The target is a helix-turn-helix protein from Streptosporangiaceae.

Target sequence: MPPVETVRHNGPSIRAWRRARGLTITALSKQIEITPSYLSKVERESKTSLSLALACRLASHLKVDLEVLLREKPAVQKKVIANGP

Starting minibinder sequence: GEVVLSPFEERMLREYAEGYSRLYGKSPEKLIRIAREAMRNREARRAAERAVRRGDYSIERIREALKRDPELGGALFFLRMRPAAKAIEAARR

All structures and effects on binding described here are computed, and none has been measured.

Round 1 makes the replacements M12G/R92N in the starting binder, and the pair is predicted to be strongly deleterious. M12, in the binder's first helix, packs against target L52 and L66. R92, in its C-terminal tail, forms a salt bridge with target E5 and a hydrogen bond to the backbone of target T6. The variant cannot be placed reliably on the target. Glycine removes a hydrophobic side chain and tends to weaken helices, while asparagine lacks arginine's charge and reach, so either could be responsible.

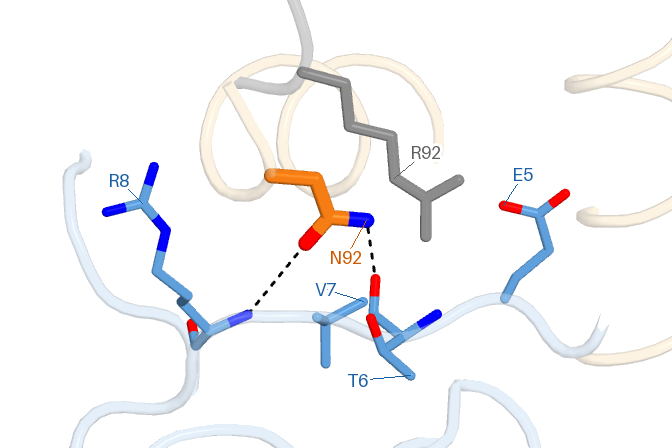
R92N near target E5, T6, V7 and R8, with the old side chain in gray, the new one in orange and target residues in blue. Dashes in these pictures mark polar contacts in a single prediction; the discussion ignores those that don't recur across predictions.

Round 2 tries M39L/D69N, for which the prediction is strongly beneficial. Binder position 39 lies in helix 2 and position 69 in a loop, and neither holds a steady contact with the target before or after. Binder Y16 even loses its packing on target L66, so the contacts do not explain the gain. An effect on the binder's own fold is possible. Both replacements are carried forward in what is now the best design so far.

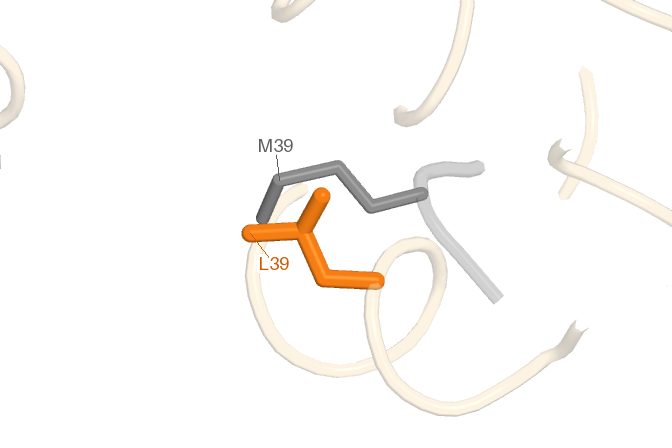
M39L, with no target residue close enough to be drawn.

In round 3, F8L/R22F is predicted to be strongly deleterious against that design. Both sites are in binder helix 1. F8 packs on target E5, which the smaller leucine only grazes, while F22 packs on target H61, which arginine hardly reached. The pose shifts, bringing binder A87 against target K73 and binder A91 against target E72. The new packing may be poor compensation for losing the broad ring at position 8.

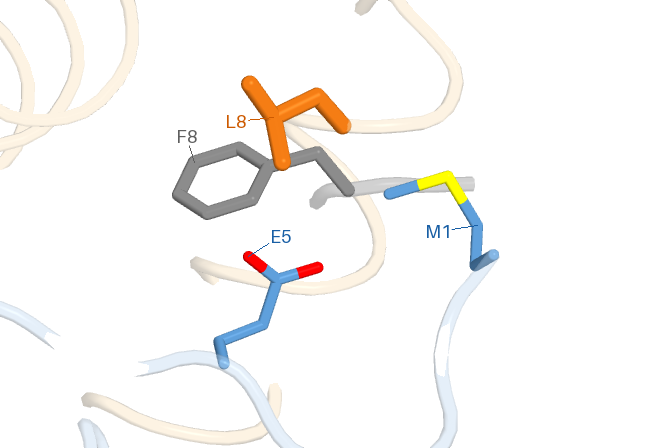
F8L beside target M1 and E5.

F8K/R80A, in round 4, is also predicted to be highly deleterious. Lysine takes away the ring that rests on target E5. Alanine removes R80, in binder helix 5, which packs on target D65 and forms a salt bridge with it. No dependable pose emerges. Although a lysine could in principle pair with E5, that possibility does not rescue this combination.

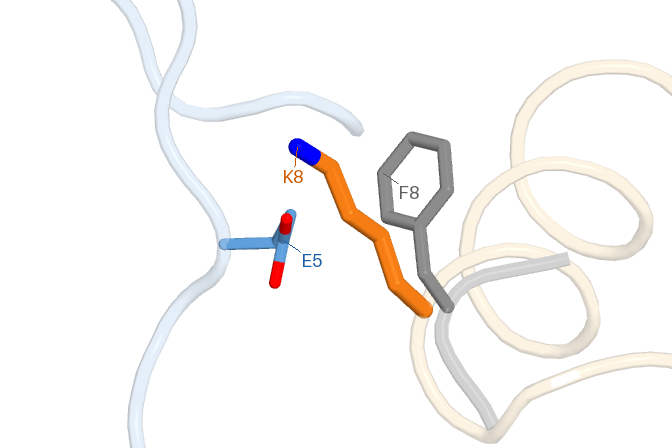
F8K near target E5, with the variant laid onto the earlier design's pose.

Round 5 introduces R61K/L79K, with a deleterious predicted effect, though a smaller one than in the preceding round. These binder positions, in helices 4 and 5, make no lasting contact with the target in either form, so the interface offers no explanation. Exchanging leucine for a charged residue might disturb the binder's internal packing.

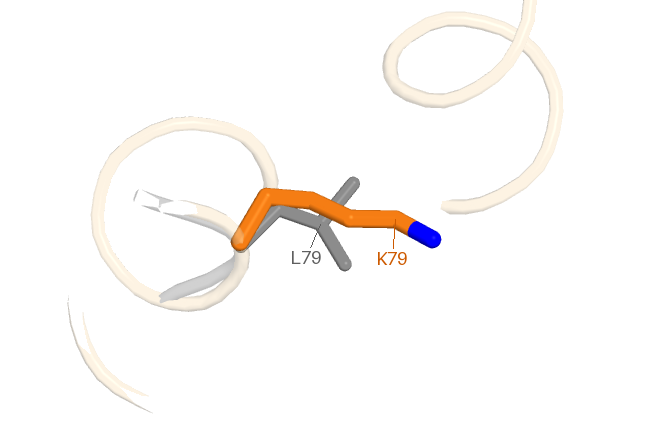
L79K, with the old binder laid onto the new pose and no target residue near enough to draw.

For R11K/L23V in round 6, the computed effect is strongly deleterious. In binder helix 1, R11 forms a salt bridge with target E5, and L23 lightly brushes target S60 and K63. The variant has no reliable bound structure. Lysine keeps the charge but lacks the flat guanidinium group that pairs so well with a carboxylate, and valine is shorter than leucine and less suited to a helix. Either seemingly conservative change could be costly.

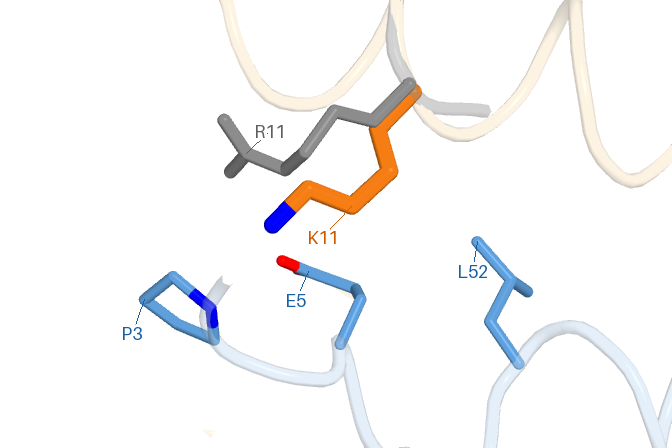
R11K near target P3, E5 and L52, with the variant overlaid on the earlier pose.

Round 7 tests Y16F/A84I, which is predicted to be very deleterious. Y16, in binder helix 1, packs on target C56, and A84, in helix 5, lies against target L66 and E67. With the replacements, the binder's placement becomes uncertain. Phenylalanine drops only a hydroxyl, whereas isoleucine adds branched bulk where the helix approaches the target closely. Crowding is plausible, but a role for the hydroxyl cannot be excluded.

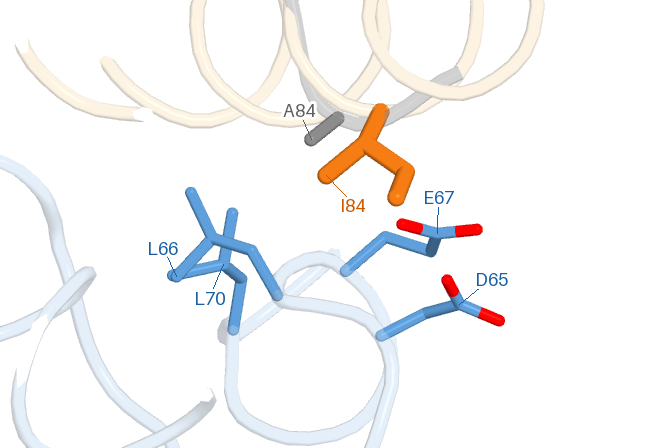
A84I among target D65, L66, E67 and L70, with the variant laid onto the earlier pose.

Round 8 revisits those positions with Y16W/A84E, and the prediction is again strongly deleterious. No credible pose is found. Tryptophan may be too large for the space beside target C56, and glutamate would put a negative charge next to hydrophobic L66 and acidic E67 on the target.

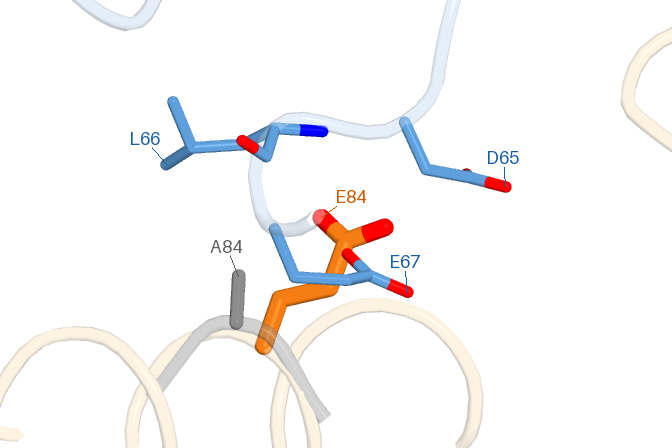
A84E beside target D65, L66 and E67, with the variant superposed on the earlier pose.

R11H/Y20N, the pair in round 9, is expected to be severely deleterious. Besides the R11 salt bridge to target E5, it removes binder Y20, a helix 1 residue that packs on target C56, A59 and S60 and hydrogen bonds to the backbone of target V64 and L66. The variant cannot be positioned with confidence. Histidine is shorter than arginine and mostly neutral, and asparagine probably can neither cover the surface under the tyrosine ring nor reach that backbone.

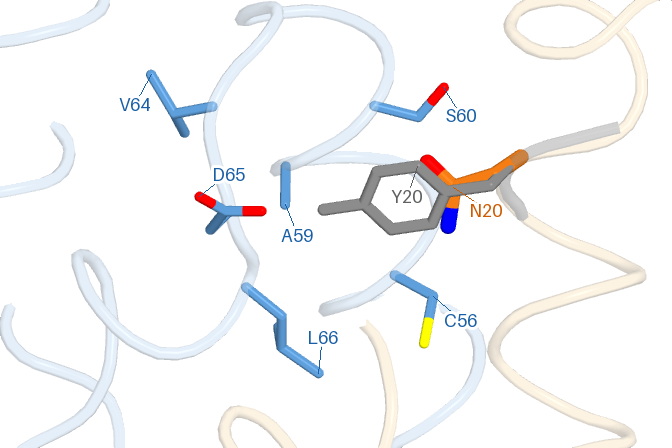
Y20N near target C56, A59, S60, V64, D65 and L66, with the variant placed on the earlier pose.

Round 10 brings R22N/L23Y, predicted to be strongly deleterious. Both replacements make closer contact than the original residues: N22 packs on target H61, and Y23 packs on target K63 and forms a backbone hydrogen bond with target S60. Elsewhere, binder I59 gains packing on target V64, R80 a salt bridge to target E67, and I88 packing on target L52. However, binder Y16 leaves target C56, A84 leaves target L66, and R92 loses its hydrogen bond to target T6. The gains at the end of helix 1 may come at the expense of more valuable contacts.

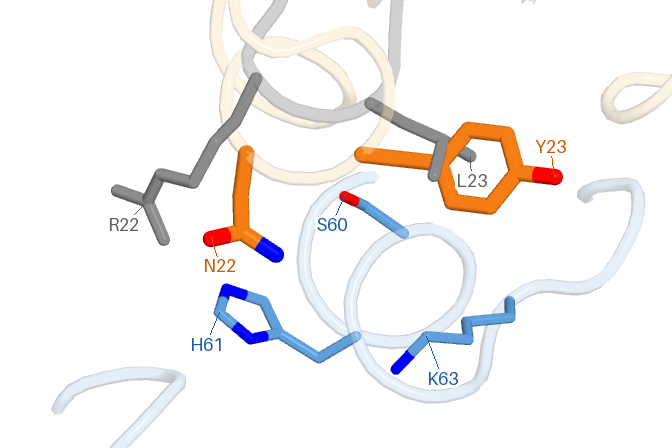
L23Y and R22N beside target S60, H61 and K63.

In round 11 the replacements are Y16L/R92F, and their modelled effect is heavily deleterious. L16 only skims target C56 and L66. F92 packs on target E5 and V7, but gives up arginine's salt bridge to E5 and hydrogen bond to T6. Binder I59, A87 and I88 gain packing on target V64, E67 and L52 respectively, while binder F8, A84 and I88 lose it on target E5, L66 and L70. The rearranged packing apparently cannot make up for the missing tyrosine, the lost polar interactions, or both.

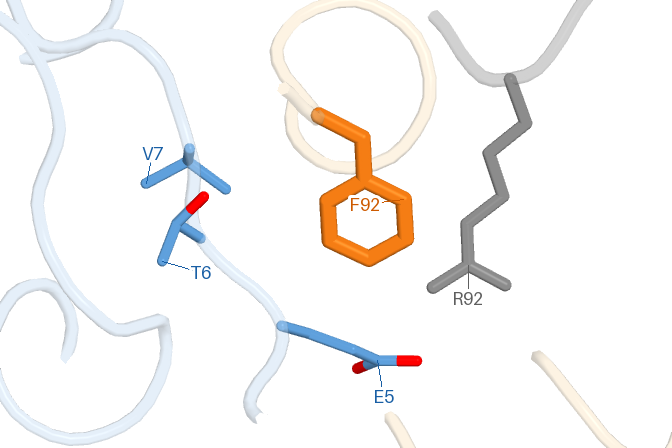
R92F near target E5, T6 and V7, with the old binder laid onto the new pose.

Y20T/A90Y follows in round 12 and is predicted to be strongly deleterious. Threonine keeps a hydroxyl at binder position 20, but probably holds it too near the helix to reach the backbone of target V64 and L66. A90, in helix 5, has only a glancing contact with target K73. The variant yields no trustworthy pose, and losing Y20 seems the likelier cause, although the added bulk at position 90 could contribute.

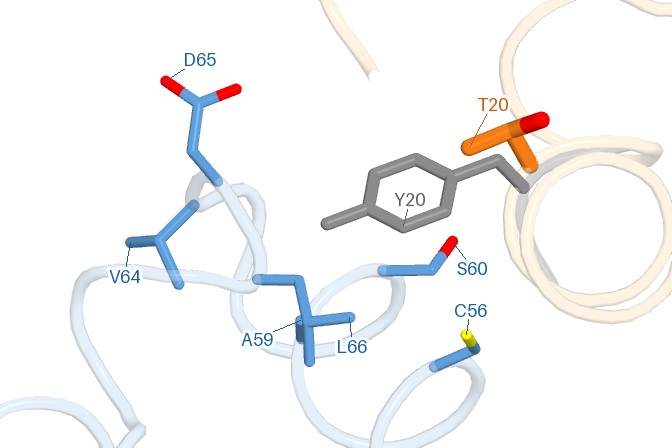
Y20T near target C56, A59, S60, V64, D65 and L66, with the variant overlaid on the earlier pose.

Round 13 pairs E15D/A84S, with a strongly deleterious prediction. E15, in binder helix 1, packs on target L52 and A53, so its length may matter more than the charge that aspartate preserves. Serine stays small at position 84 but sets a polar group against target L66. Both new residues also favor helices less than the old ones, and the complex is no longer modelled reliably.

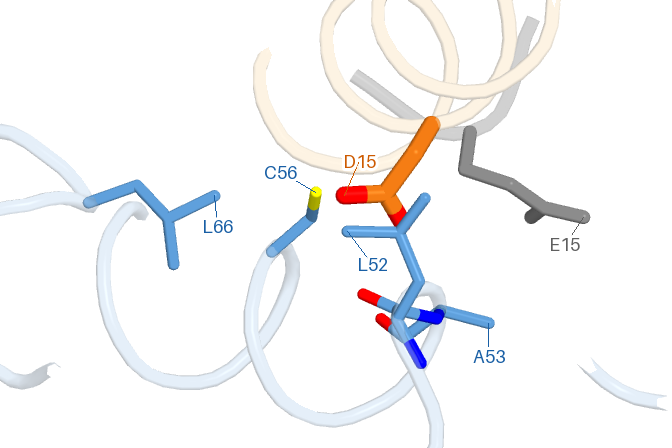
E15D near target L52, A53, C56 and L66, with the variant laid onto the earlier pose.

Round 14 makes R82Q/P83E, which is predicted to be beneficial. Both sites are in binder helix 5. Position 82 stays clear of the target, and E83, like the proline before it, only just meets target E67. Nearby, binder R80 adds a salt bridge to E67, and in helix 4 binder I59 gains packing on target V64. Removing a proline may let helix 5 sit better, though the two replacements are not tested separately. Both are kept, and this variant becomes the best design so far.

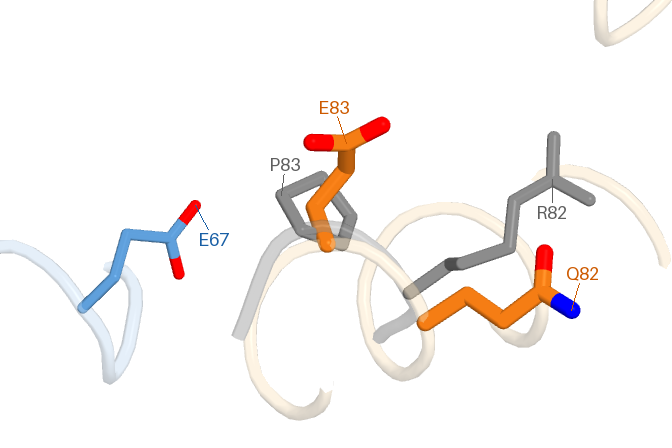
P83E and R82Q, shown with target E67.

Against this new reference, I88Y/R92Y in round 15 is predicted to be deleterious. Y88, in binder helix 5, keeps isoleucine's packing on target V7 and L70 and adds packing and a backbone hydrogen bond to target L52. Binder A87 meets target E67, and the backbones of binder A90 and A91 hydrogen bond with those of target K73 and R8. Y92, however, loses the salt bridge to target E5 and only brushes T6, V7, R8 and K73. That lost charge pair may outweigh the additions.

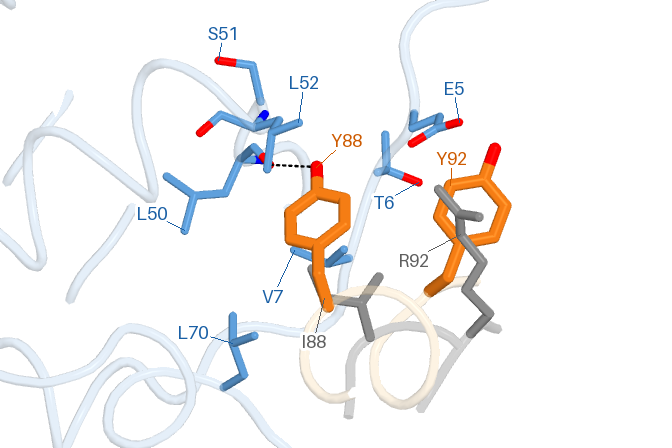
I88Y and R92Y with target E5, T6, V7, L50, S51, L52 and L70.

Round 16 combines Y16W/R80Q, and the computed outcome is strongly deleterious. Binder R80 now bridges to both target D65 and E67, which neutral glutamine cannot do, and tryptophan again risks crowding target C56. As with the earlier variants carrying W16 or lacking R80, no reliable pose results.

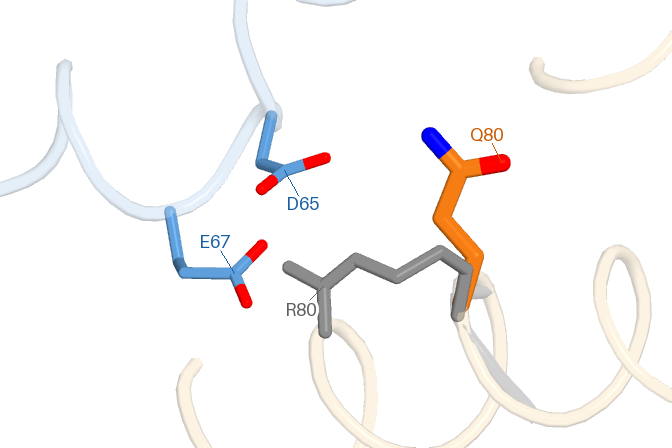
R80Q near target D65 and E67, with the variant superposed on the earlier pose.

With M12Q/R93Q in round 17, the prediction is sharply deleterious. Binder M12 packs on target L52, which the polar glutamine scarcely reaches. At the binder's C terminus, R93 only grazes target K73, whereas Q93 packs on target T6 and S49 and makes a backbone hydrogen bond with T6. Binder A87 gains packing on target E67 and I88 on target L52 and L66, while I59 loses target K63. Poorer hydrophobic cover of L52 from position 12 is a plausible cause, consistent with round 1.

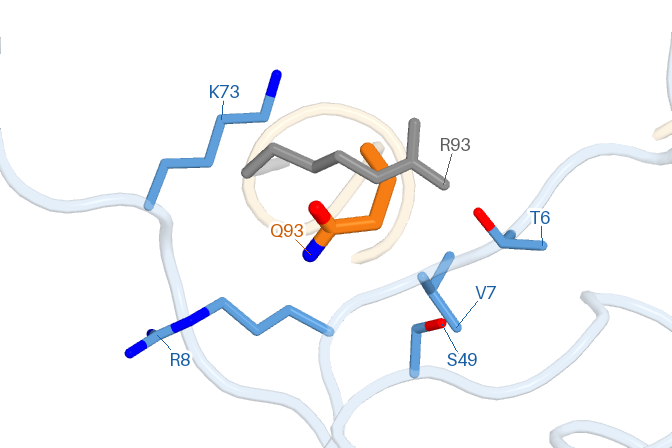
R93Q with target T6, V7, R8, S49 and K73, the old binder laid onto the new pose.

Round 18 tries Y16L/A90D, predicted to be strongly deleterious. This time L16 does pack on target C56, while D90 remains in marginal contact with target K73 and forms no salt bridge. Binder I59 loses its packing on target K63, and A84 comes away from target L66, as it did with L16 in round 11. Leucine may touch the same spot as tyrosine without supporting the same fit around it.

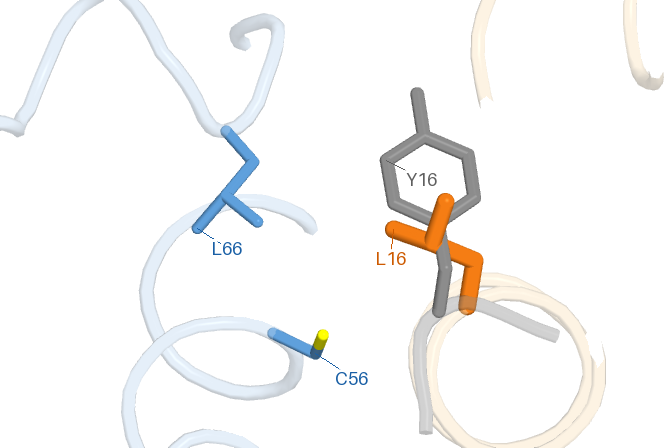
Y16L beside target C56 and L66.

In round 19, Y20L/L23H is predicted to be highly deleterious. Leucine at binder position 20 might still cover target A59 and S60, but its side chain cannot hydrogen bond to the backbone of target V64 and L66. Histidine replaces the leucine that packs on target K63. As with every variant lacking Y20, the binder has no dependable placement.

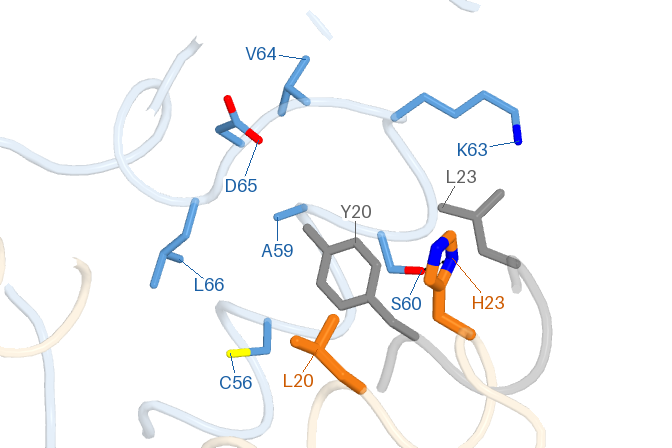
Y20L and L23H near target C56, A59, S60, K63, V64, D65 and L66, with the variant laid onto the earlier pose.

The best design overall comes from round 14 and carries M39L/D69N/R82Q/P83E. It has a confidently modelled interface and is predicted to be a large improvement on the start.

Final sequence: GEVVLSPFEERMLREYAEGYSRLYGKSPEKLIRIAREALRNREARRAAERAVRRGDYSIERIREALKRNPELGGALFFLRMQEAAKAIEAARR

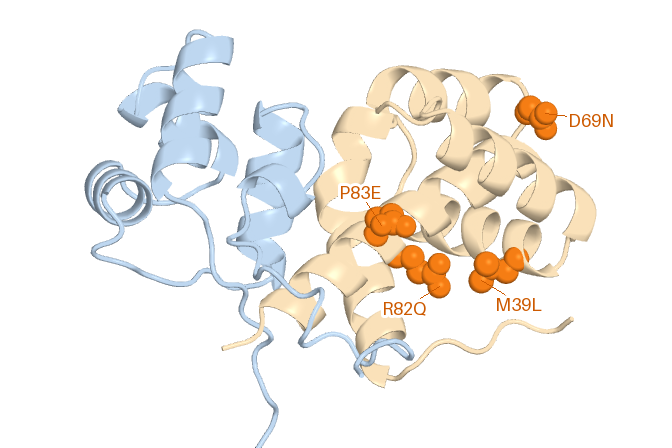
The final complex, with the target in pale blue, the binder in pale orange and side chains that differ from the start as orange spheres.

The predictions favor a binder that covers the target's L52, C56 and L66 and pairs arginines with the acidic residues around them. Because replacements come in pairs, each single-position preference is an inference. In binder helix 1, the best supported are the tyrosines: Y16 on target C56, and Y20 on target A59 and S60, reaching the backbone of V64 and L66. That helix also appears to need hydrophobic M12 and full-length E15 on target L52, with an aromatic F8 and the charge of R11 at target E5. Binder G19 makes a backbone hydrogen bond to target S60, while L23 and I59 pack on target K63.

On the binder's C-terminal side, the predictions favor R80 at target D65 and E67, a small nonpolar A84 against target L66, hydrophobic packing from position 88 on target V7 and L70, and R92 at target E5. They argue against removing those arginines, swapping either tyrosine, enlarging position 84, or trading established contacts for new ones at the edges. The predicted gains come from positions that touch the target little or not at all, which makes the surrounding scaffold the more promising place to explore, although round 5 shows that changes there can also cost.